# Substitutions in a minibinder against a bacterial PII family protein

The target is a bacterial PII family protein.

Target sequence: MKGGLTVDESFKLIVTIVNKGKASKVVGASKRAGAEGGTILFGRGTAKRSFLDFLGINFAPEKEIILTLVKEDKVKDVLQAITDEVKLNKPGNGIGFVINIKELLGVIHLLKNAGGNLNDRGL

Starting binder sequence: MTEFEKRLAAVLEKYGLKLEDLYILDFEVPSEEAAEKIVKLSEGDNSGHPKIGVLIDSYKEGDKVFAKIYIYRKN

Co-folded model of the target and the binder:
Amino acid sequence: MKGGLTVDESFKLIVTIVNKGKASKVVGASKRAGAEGGTILFGRGTAKRSFLDFLGINFAPEKEIILTLVKEDKVKDVLQAITDEVKLNKPGNGIGFVINIKELLGVIHLLKNAGGNLNDRGL
Amino acid sequence: MTEFEKRLAAVLEKYGLKLEDLYILDFEVPSEEAAEKIVKLSEGDNSGHPKIGVLIDSYKEGDKVFAKIYIYRKN
């Protein structure tokens, strides 16, 4: 009865960390696979080399971080599309993982404000 | 000790980690409001990954606001 509307309307957040210059590919692939929205943040990161190797992350400190809002039933498809687009299965290209969302409305406002985050987005 | 520092200490103790064992990333966020929302993502067991955990904090540097992501290995 009401199951067809609300059964899997829970949302997840995919965190994708990639090398500088790759974020637009991530956003494009995620949108094509059915993601609700996403934002790009620019960051710097450090870790021991052995842990970076475990994560599949290149040593270079400049990274692009993409927060992608996805309905739970689309998470697998969106992760696969991102992985194929930027080759996350190969060492050094980055990592993608899923976070459970505790406050969806707050996260939606963050993702809708993607155009204003940081400087000119350059997208 | 802040709430975040308590969580970080608990994680380090639970998994036998030192701060140097983590992957730590800083990224600028557009406002304090955005930072607060991103930090809330780390409350509770929200990572969903069997081998990787995440804690998120924020800080200011001048008039800019940053989020700080701590990625750690679960055992």

Nothing here was measured: every structure and every effect on binding is a model's prediction.

## 1. I24V

Binder I24, in the first strand, makes a backbone hydrogen bond with target T46. In the prediction, I24V seems to leave affinity intact. Valine keeps the bond, which involves only main-chain atoms, so losing one side-chain carbon probably matters little. The starting design remains the running best.

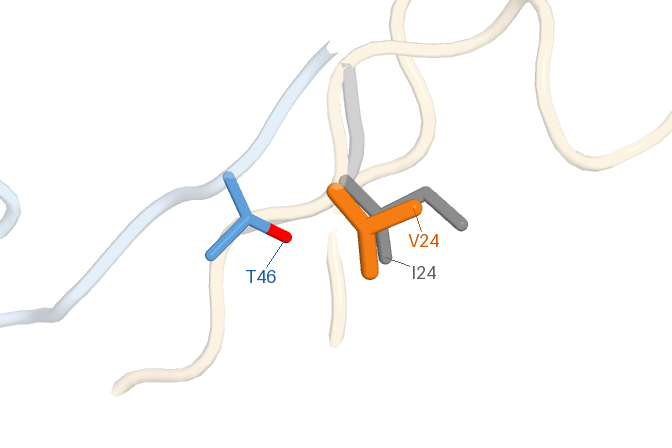
I24V beside target T46, with the old side chain in gray, the new one in orange and the target in blue. Each close-up shows one of several predicted models, with close polar atoms joined by dashes; only those that persist from model to model count as bonds in the text.

## 2. Y23W

Binder Y23, also in the first strand, nestles among target G45, T46, A47, F51, L52, L55 and I57. Flag on Y23W: possible loss of predicted affinity. The variant cannot be placed reliably on the target, so its contacts are unknown. Tryptophan's double ring may be too bulky for a site that tyrosine already fills, and Y23 stays.

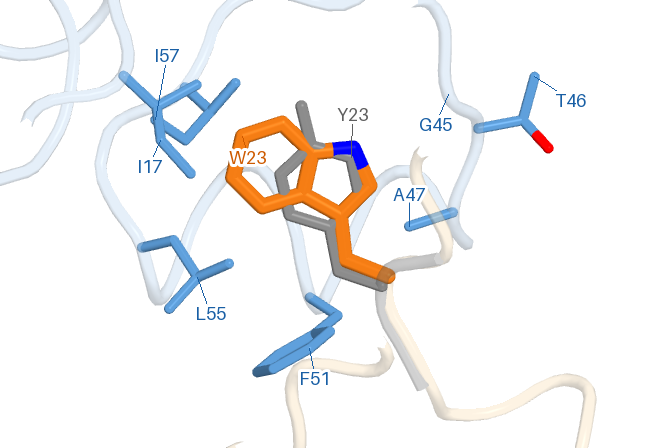
Y23W with target I17, G45, T46, A47, F51, L55 and I57.

## 3. R73G

In the third strand, binder R73 lies against target F51 and F54. The R73G variant's predicted binding falls far below that of the running best. No dependable bound structure emerges. Glycine removes the long side chain that covered the two aromatic rings and may also loosen the strand. R73 is kept.

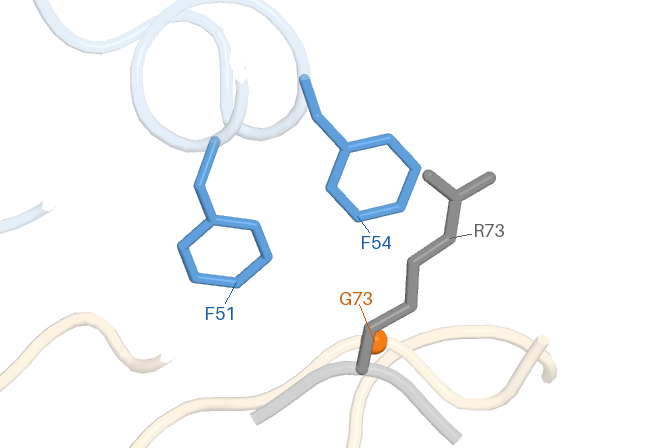
R73G with target F51 and F54.

## 4. Y23H

This candidate puts histidine in place of binder Y23, whose ring sits between target G45 to A47 and the hydrophobic group around F51 and L55. In this model, Y23H appears to leave the binder far worse at binding the target. Its position on the target is uncertain. A smaller, more polar ring probably fills this greasy site poorly, and the substitution is dropped.

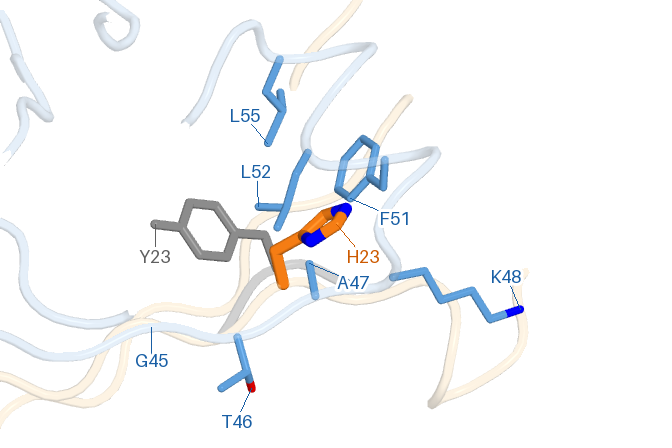
Y23H laid onto the earlier design's pose, with target G45, T46, A47, K48, F51, L52 and L55.

## 5. L25D

Binder L25 reaches from the first strand to target I17, G45 and K63. L25D seems to diminish predicted affinity sharply, and the model offers no trustworthy arrangement of the complex. Even with a target lysine nearby, burying a charge beside I17 is likely to be costly, and aspartate is also a poor strand former. L25 stays.

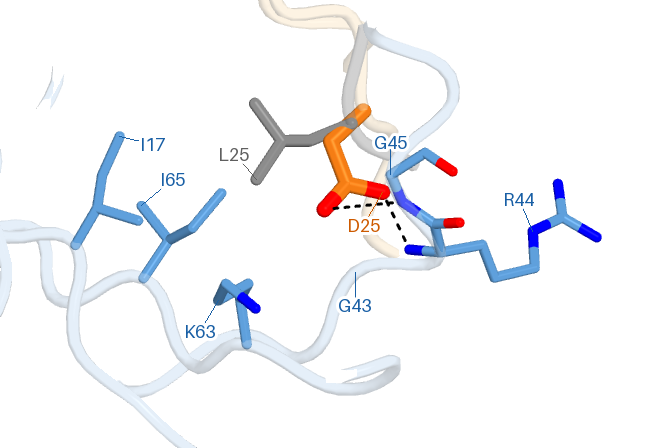
L25D with target I17, G43, R44, G45, K63 and I65.

## 6. D21R

Binder D21, in the loop before the first strand, forms a salt bridge with target K48. Flag on D21R: possible large loss of computed affinity. The new contacts cannot be read with confidence, but reversing the charge presumably turns attraction to K48 into repulsion. The aspartate is retained.

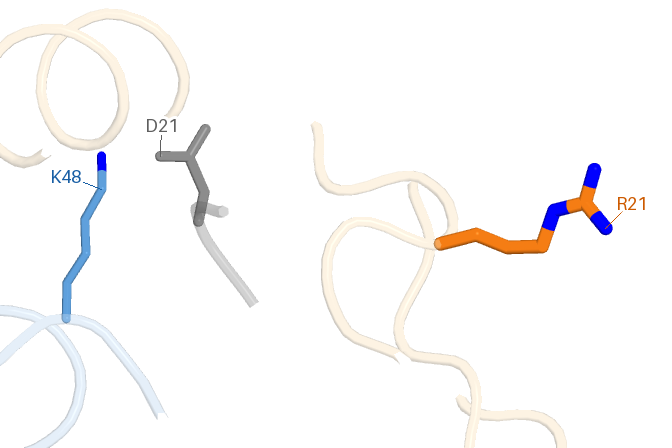
D21R laid onto the earlier design's pose, with target K48.

## 7. I71Y

Binder I71, in the third strand, touches target L55 and F97. The I71Y variant's modelled binding underperforms the running best by a wide margin. Its bound geometry is unresolved. The space between these hydrophobic residues may suit a compact aliphatic side chain and leave no room for a ring tipped with a hydroxyl. I71 stays.

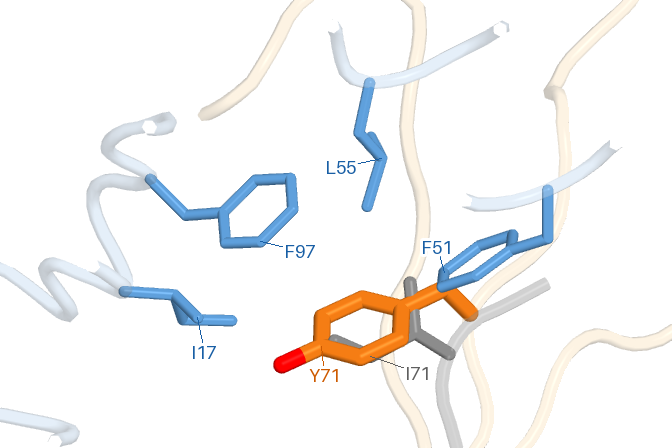
I71Y with target I17, F51, L55 and F97.

## 8. G48D

Binder G48 lies in a loop and only grazes target V98 and N100. In this model, G48D appears to leave the binder better at binding the target. The aspartate forms a salt bridge with target K12, a backbone hydrogen bond with V98 and a hydrogen bond to N100. Binder N46 also gains a backbone hydrogen bond to target N100.

The likely benefit is that a nearly idle, flexible position now engages the polar groups around it. G48D is carried forward into the running best.

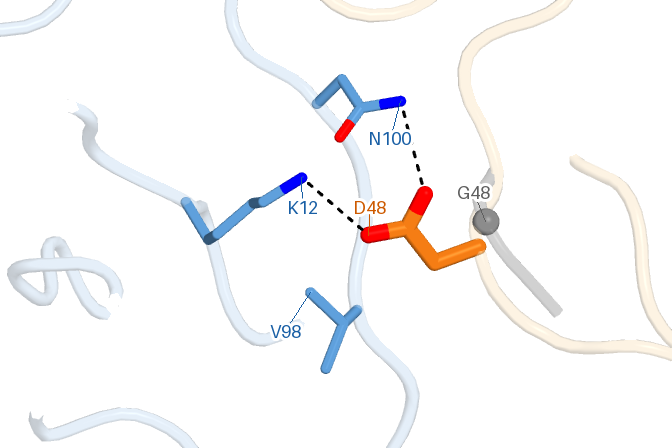
G48D with target K12, V98 and N100.

## 9. K37M

In the running best, binder K37, on the second helix, rests against target H109. K37M seems to diminish predicted affinity. Methionine meets target V107, L110 and L111, while binder L25 picks up target I65 and binder P30 picks up target L41. However, binder I38 loses target L110, and binder N46 loses its added hydrogen bond to target N100.

The new packing may come at the expense of more useful interactions, though the contacts do not clearly explain the result. K37 is kept.

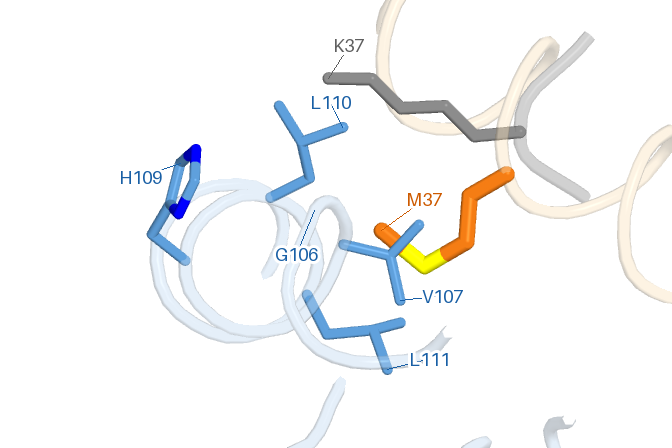
K37M with target G106, V107, H109, L110 and L111.

## 10. I69K

Binder I69, in the third strand, makes only glancing contact with target I65. Flag on I69K: possible steep drop in predicted affinity. The model does not settle on a bound structure. Lysine would probably push a charge toward a hydrophobic face of the target's sheet, with nothing to compensate for the lost water. The candidate is set aside.

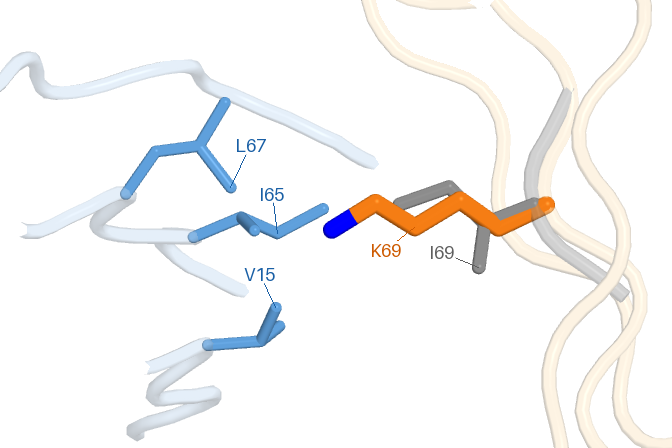
I69K laid onto the earlier design's pose, with target V15, I65 and L67.

## 11. I52A

Binder I52, in the second strand, leans on target L55. The I52A variant's computed binding underperforms the running best. Alanine contacts target F97 instead, and binder D48 and H49 settle against target V98 and I95, respectively. Binder D48 loses its salt bridge with target K12, binder N46 its added bond to target N100, and binder E20 its packing against target K48.

These scattered changes suggest that the shorter side chain lets the interface shift, disturbing polar contacts elsewhere. I52 stays.

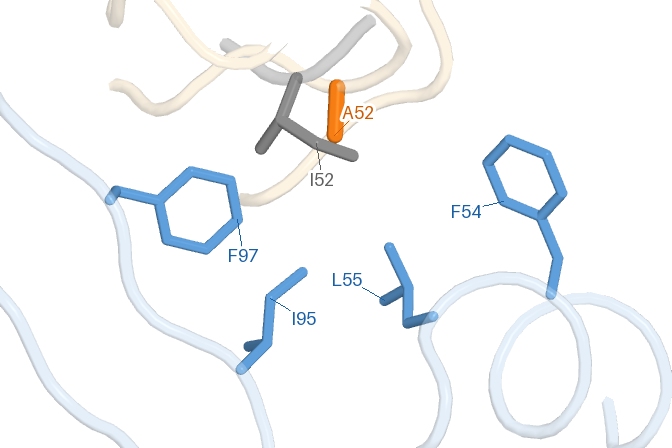
I52A with target F54, L55, I95 and F97.

## 12. Y23Q

Here glutamine replaces binder Y23, the first-strand residue that contacts target G45 to A47, F51, L52, L55 and I57. In this model, Y23Q appears to leave the binder much worse at binding the target, with no reliable placement. Together with tryptophan and histidine, this suggests that the site needs an aromatic ring of tyrosine's size, and that going smaller and more polar costs more than going larger. Y23 is retained.

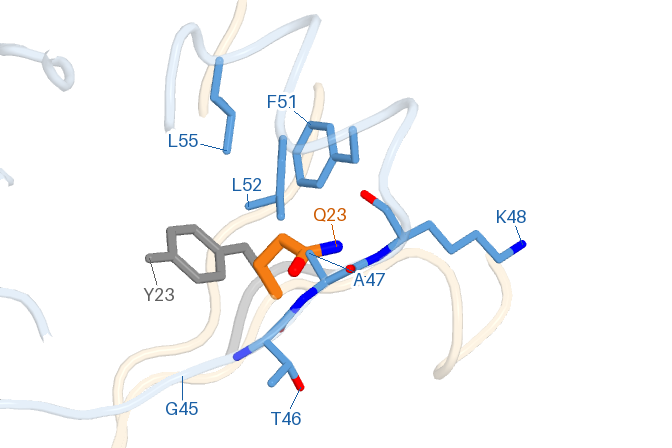
Y23Q laid onto the earlier design's pose, with target G45, T46, A47, K48, F51, L52 and L55.

## 13. S47W

Binder S47, next to D48 in the loop, just brushes target V98 and I99. S47W seems to diminish modelled affinity. Tryptophan lies against target F97 and I99, and binder L25 and I52 gain contact with target I65 and F97, respectively. Meanwhile, binder D48 loses both its salt bridge with target K12 and its hydrogen bond to N100, and binder N46 loses its added bond to N100.

The large ring plausibly reaches the hydrophobic patch only by displacing its loop neighbours. It is not carried forward.

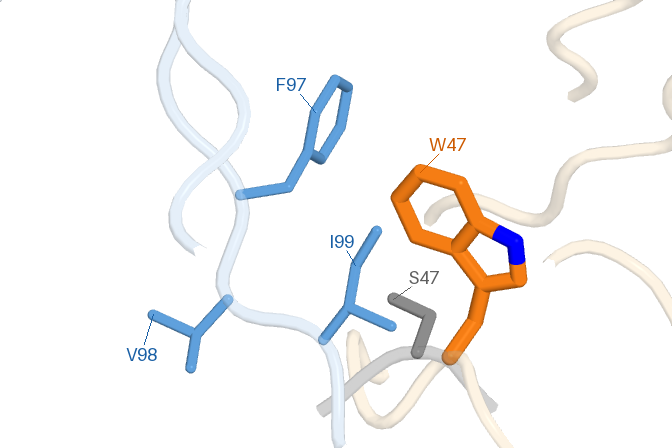
S47W with target F97, V98 and I99.

## 14. I69M

This candidate places methionine at binder position 69, where the third-strand isoleucine scarcely reaches target I65. Flag on I69M: possible large gain in predicted affinity. Methionine itself only skims target V15. Elsewhere, binder L25 gains target I65, binder K37 gains target L110, and binder N46 hydrogen bonds to the backbone of target N100, while binder I52 loses target L55.

The direct contact is too light to explain so large a change. A flexible, unbranched chain without lysine's charge may let the surrounding surfaces seat better. I69M joins G48D in the running best.

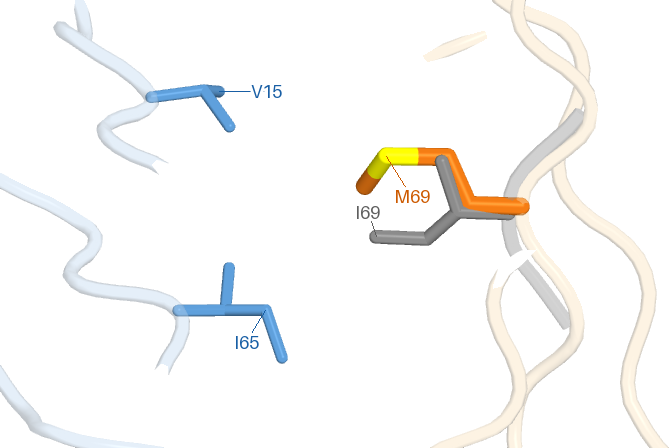
I69M with target V15 and I65.

## 15. S47V

Binder loop residue S47 now has only marginal contact with target V98. The S47V variant's predicted binding outperforms the running best. Valine fits against target F97 and I99. Binder N46 gains contact with target K102 but gives up packing and one hydrogen bond with N100, and binder E43 loses a backbone hydrogen bond to target K102.

Valine reaches the same patch as tryptophan, so its advantage probably lies in covering it without crowding the loop, although the two were tried in different backgrounds. S47V is carried forward.

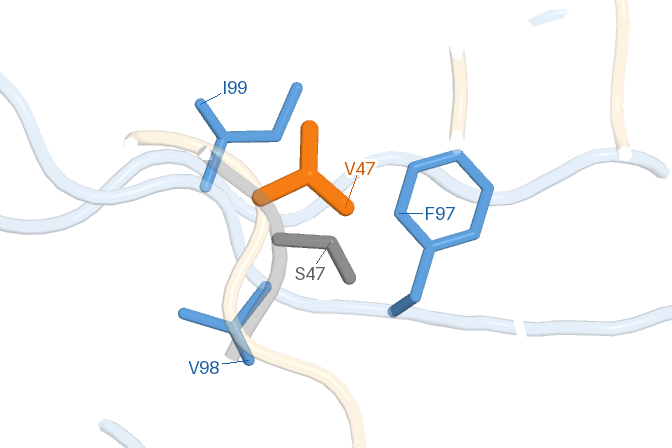
S47V with target F97, V98 and I99.

## 16. D45E

Binder D45, in the same loop, forms a salt bridge with target K102. In this model, D45E appears to leave the binder no better or worse at binding the target. Glutamate loses the bridge and only grazes target N100. That ion pair may contribute little, or a negative charge nearby may be enough. D45 stays.

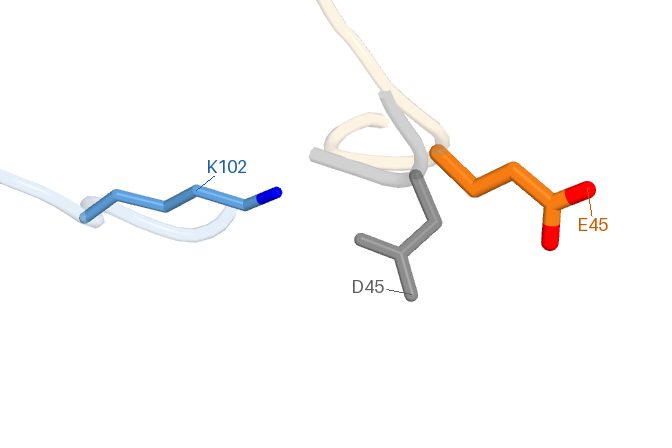
D45E with target K102.

## 17. V47P

Binder V47 extends from the loop to target F97 and I99. V47P seems to leave predicted affinity intact. Proline keeps the F97 contact, while binder N46 shifts from target K102 to I99 and N100, trading one hydrogen bond with N100 for another. A compact nonpolar residue appears sufficient here, perhaps helped by its neighbour taking over I99. The running best keeps valine.

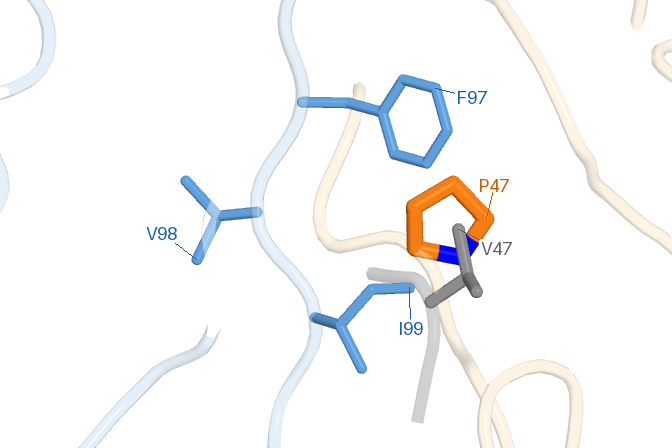
V47P with target F97, V98 and I99.

## 18. K40H

Binder K40, on the second helix, has no consistent contact with the target in the running best. Flag on K40H: possibly no change in predicted affinity. Histidine finds no lasting partner either, which probably explains the tolerance. Binder P30 and D48 gain contact with target N113 and V98, respectively, without evident benefit. K40 is retained.

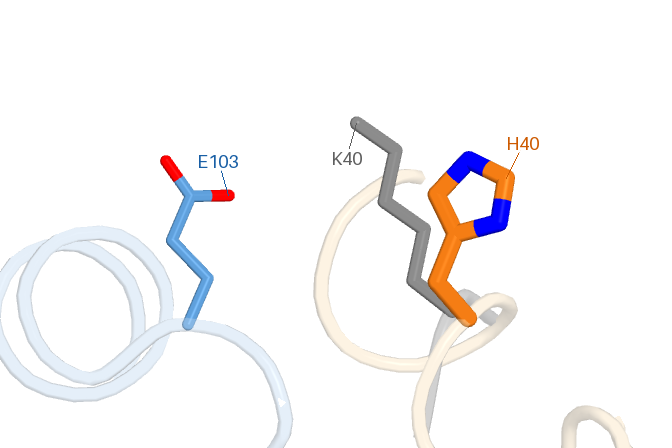
K40H with target E103.

## The resulting design

The overall best design carries S47V/G48D/I69M. It is predicted to bind far better than the starting design, and its interface is modelled with confidence.

Final binder sequence: MTEFEKRLAAVLEKYGLKLEDLYILDFEVPSEEAAEKIVKLSEGDNVDHPKIGVLIDSYKEGDKVFAKMYIYRKN

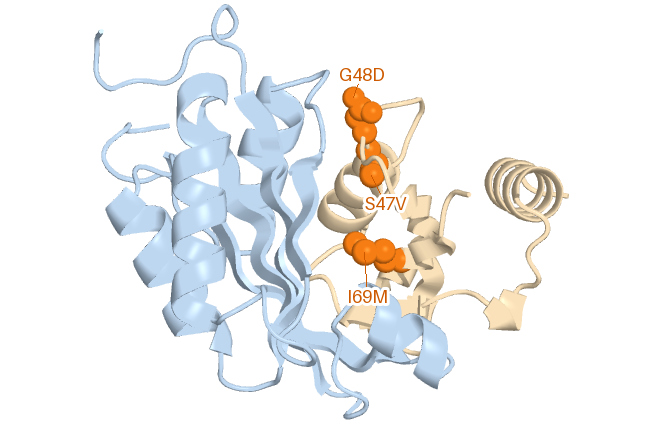
The whole final complex, with the target in pale blue, the binder in pale orange and the side chains that differ from the start as orange spheres.

## What this target wants from a binder

The predictions favor a binder strand that pairs with the target's sheet, here through backbone hydrogen bonds from binder I24, D26 and E28 to target T46, R44 and F42. Along that strand, they favor tyrosine at binder position 23 for the site around target F51 and L55, and a hydrophobic residue such as leucine at 25 for target I17 and I65. Just before the strand, an acidic residue at binder position 21 complements target K48.

On the binder's other strands, the preferred residues are isoleucine at 52 and 71, methionine at 69, and arginine at 73 lying across target F51 and F54. In the binder's loop, the predictions favor a compact nonpolar residue at 47, valine or proline, against target F97. They also favor aspartate over glycine at binder position 48, although the polar contacts it first made are not among those seen in the final complex.

The changes to avoid, by these predictions, are charges at binder positions 25 and 69, a positive charge at 21, oversized rings at 23, 47 and 71, smaller polar residues at 23, and truncation at 52 or 73. Methionine at 37 is also disfavored despite its added hydrophobic contacts. Binder positions 24, 40 and 45 each tolerate the one substitution tried, with no predicted gain.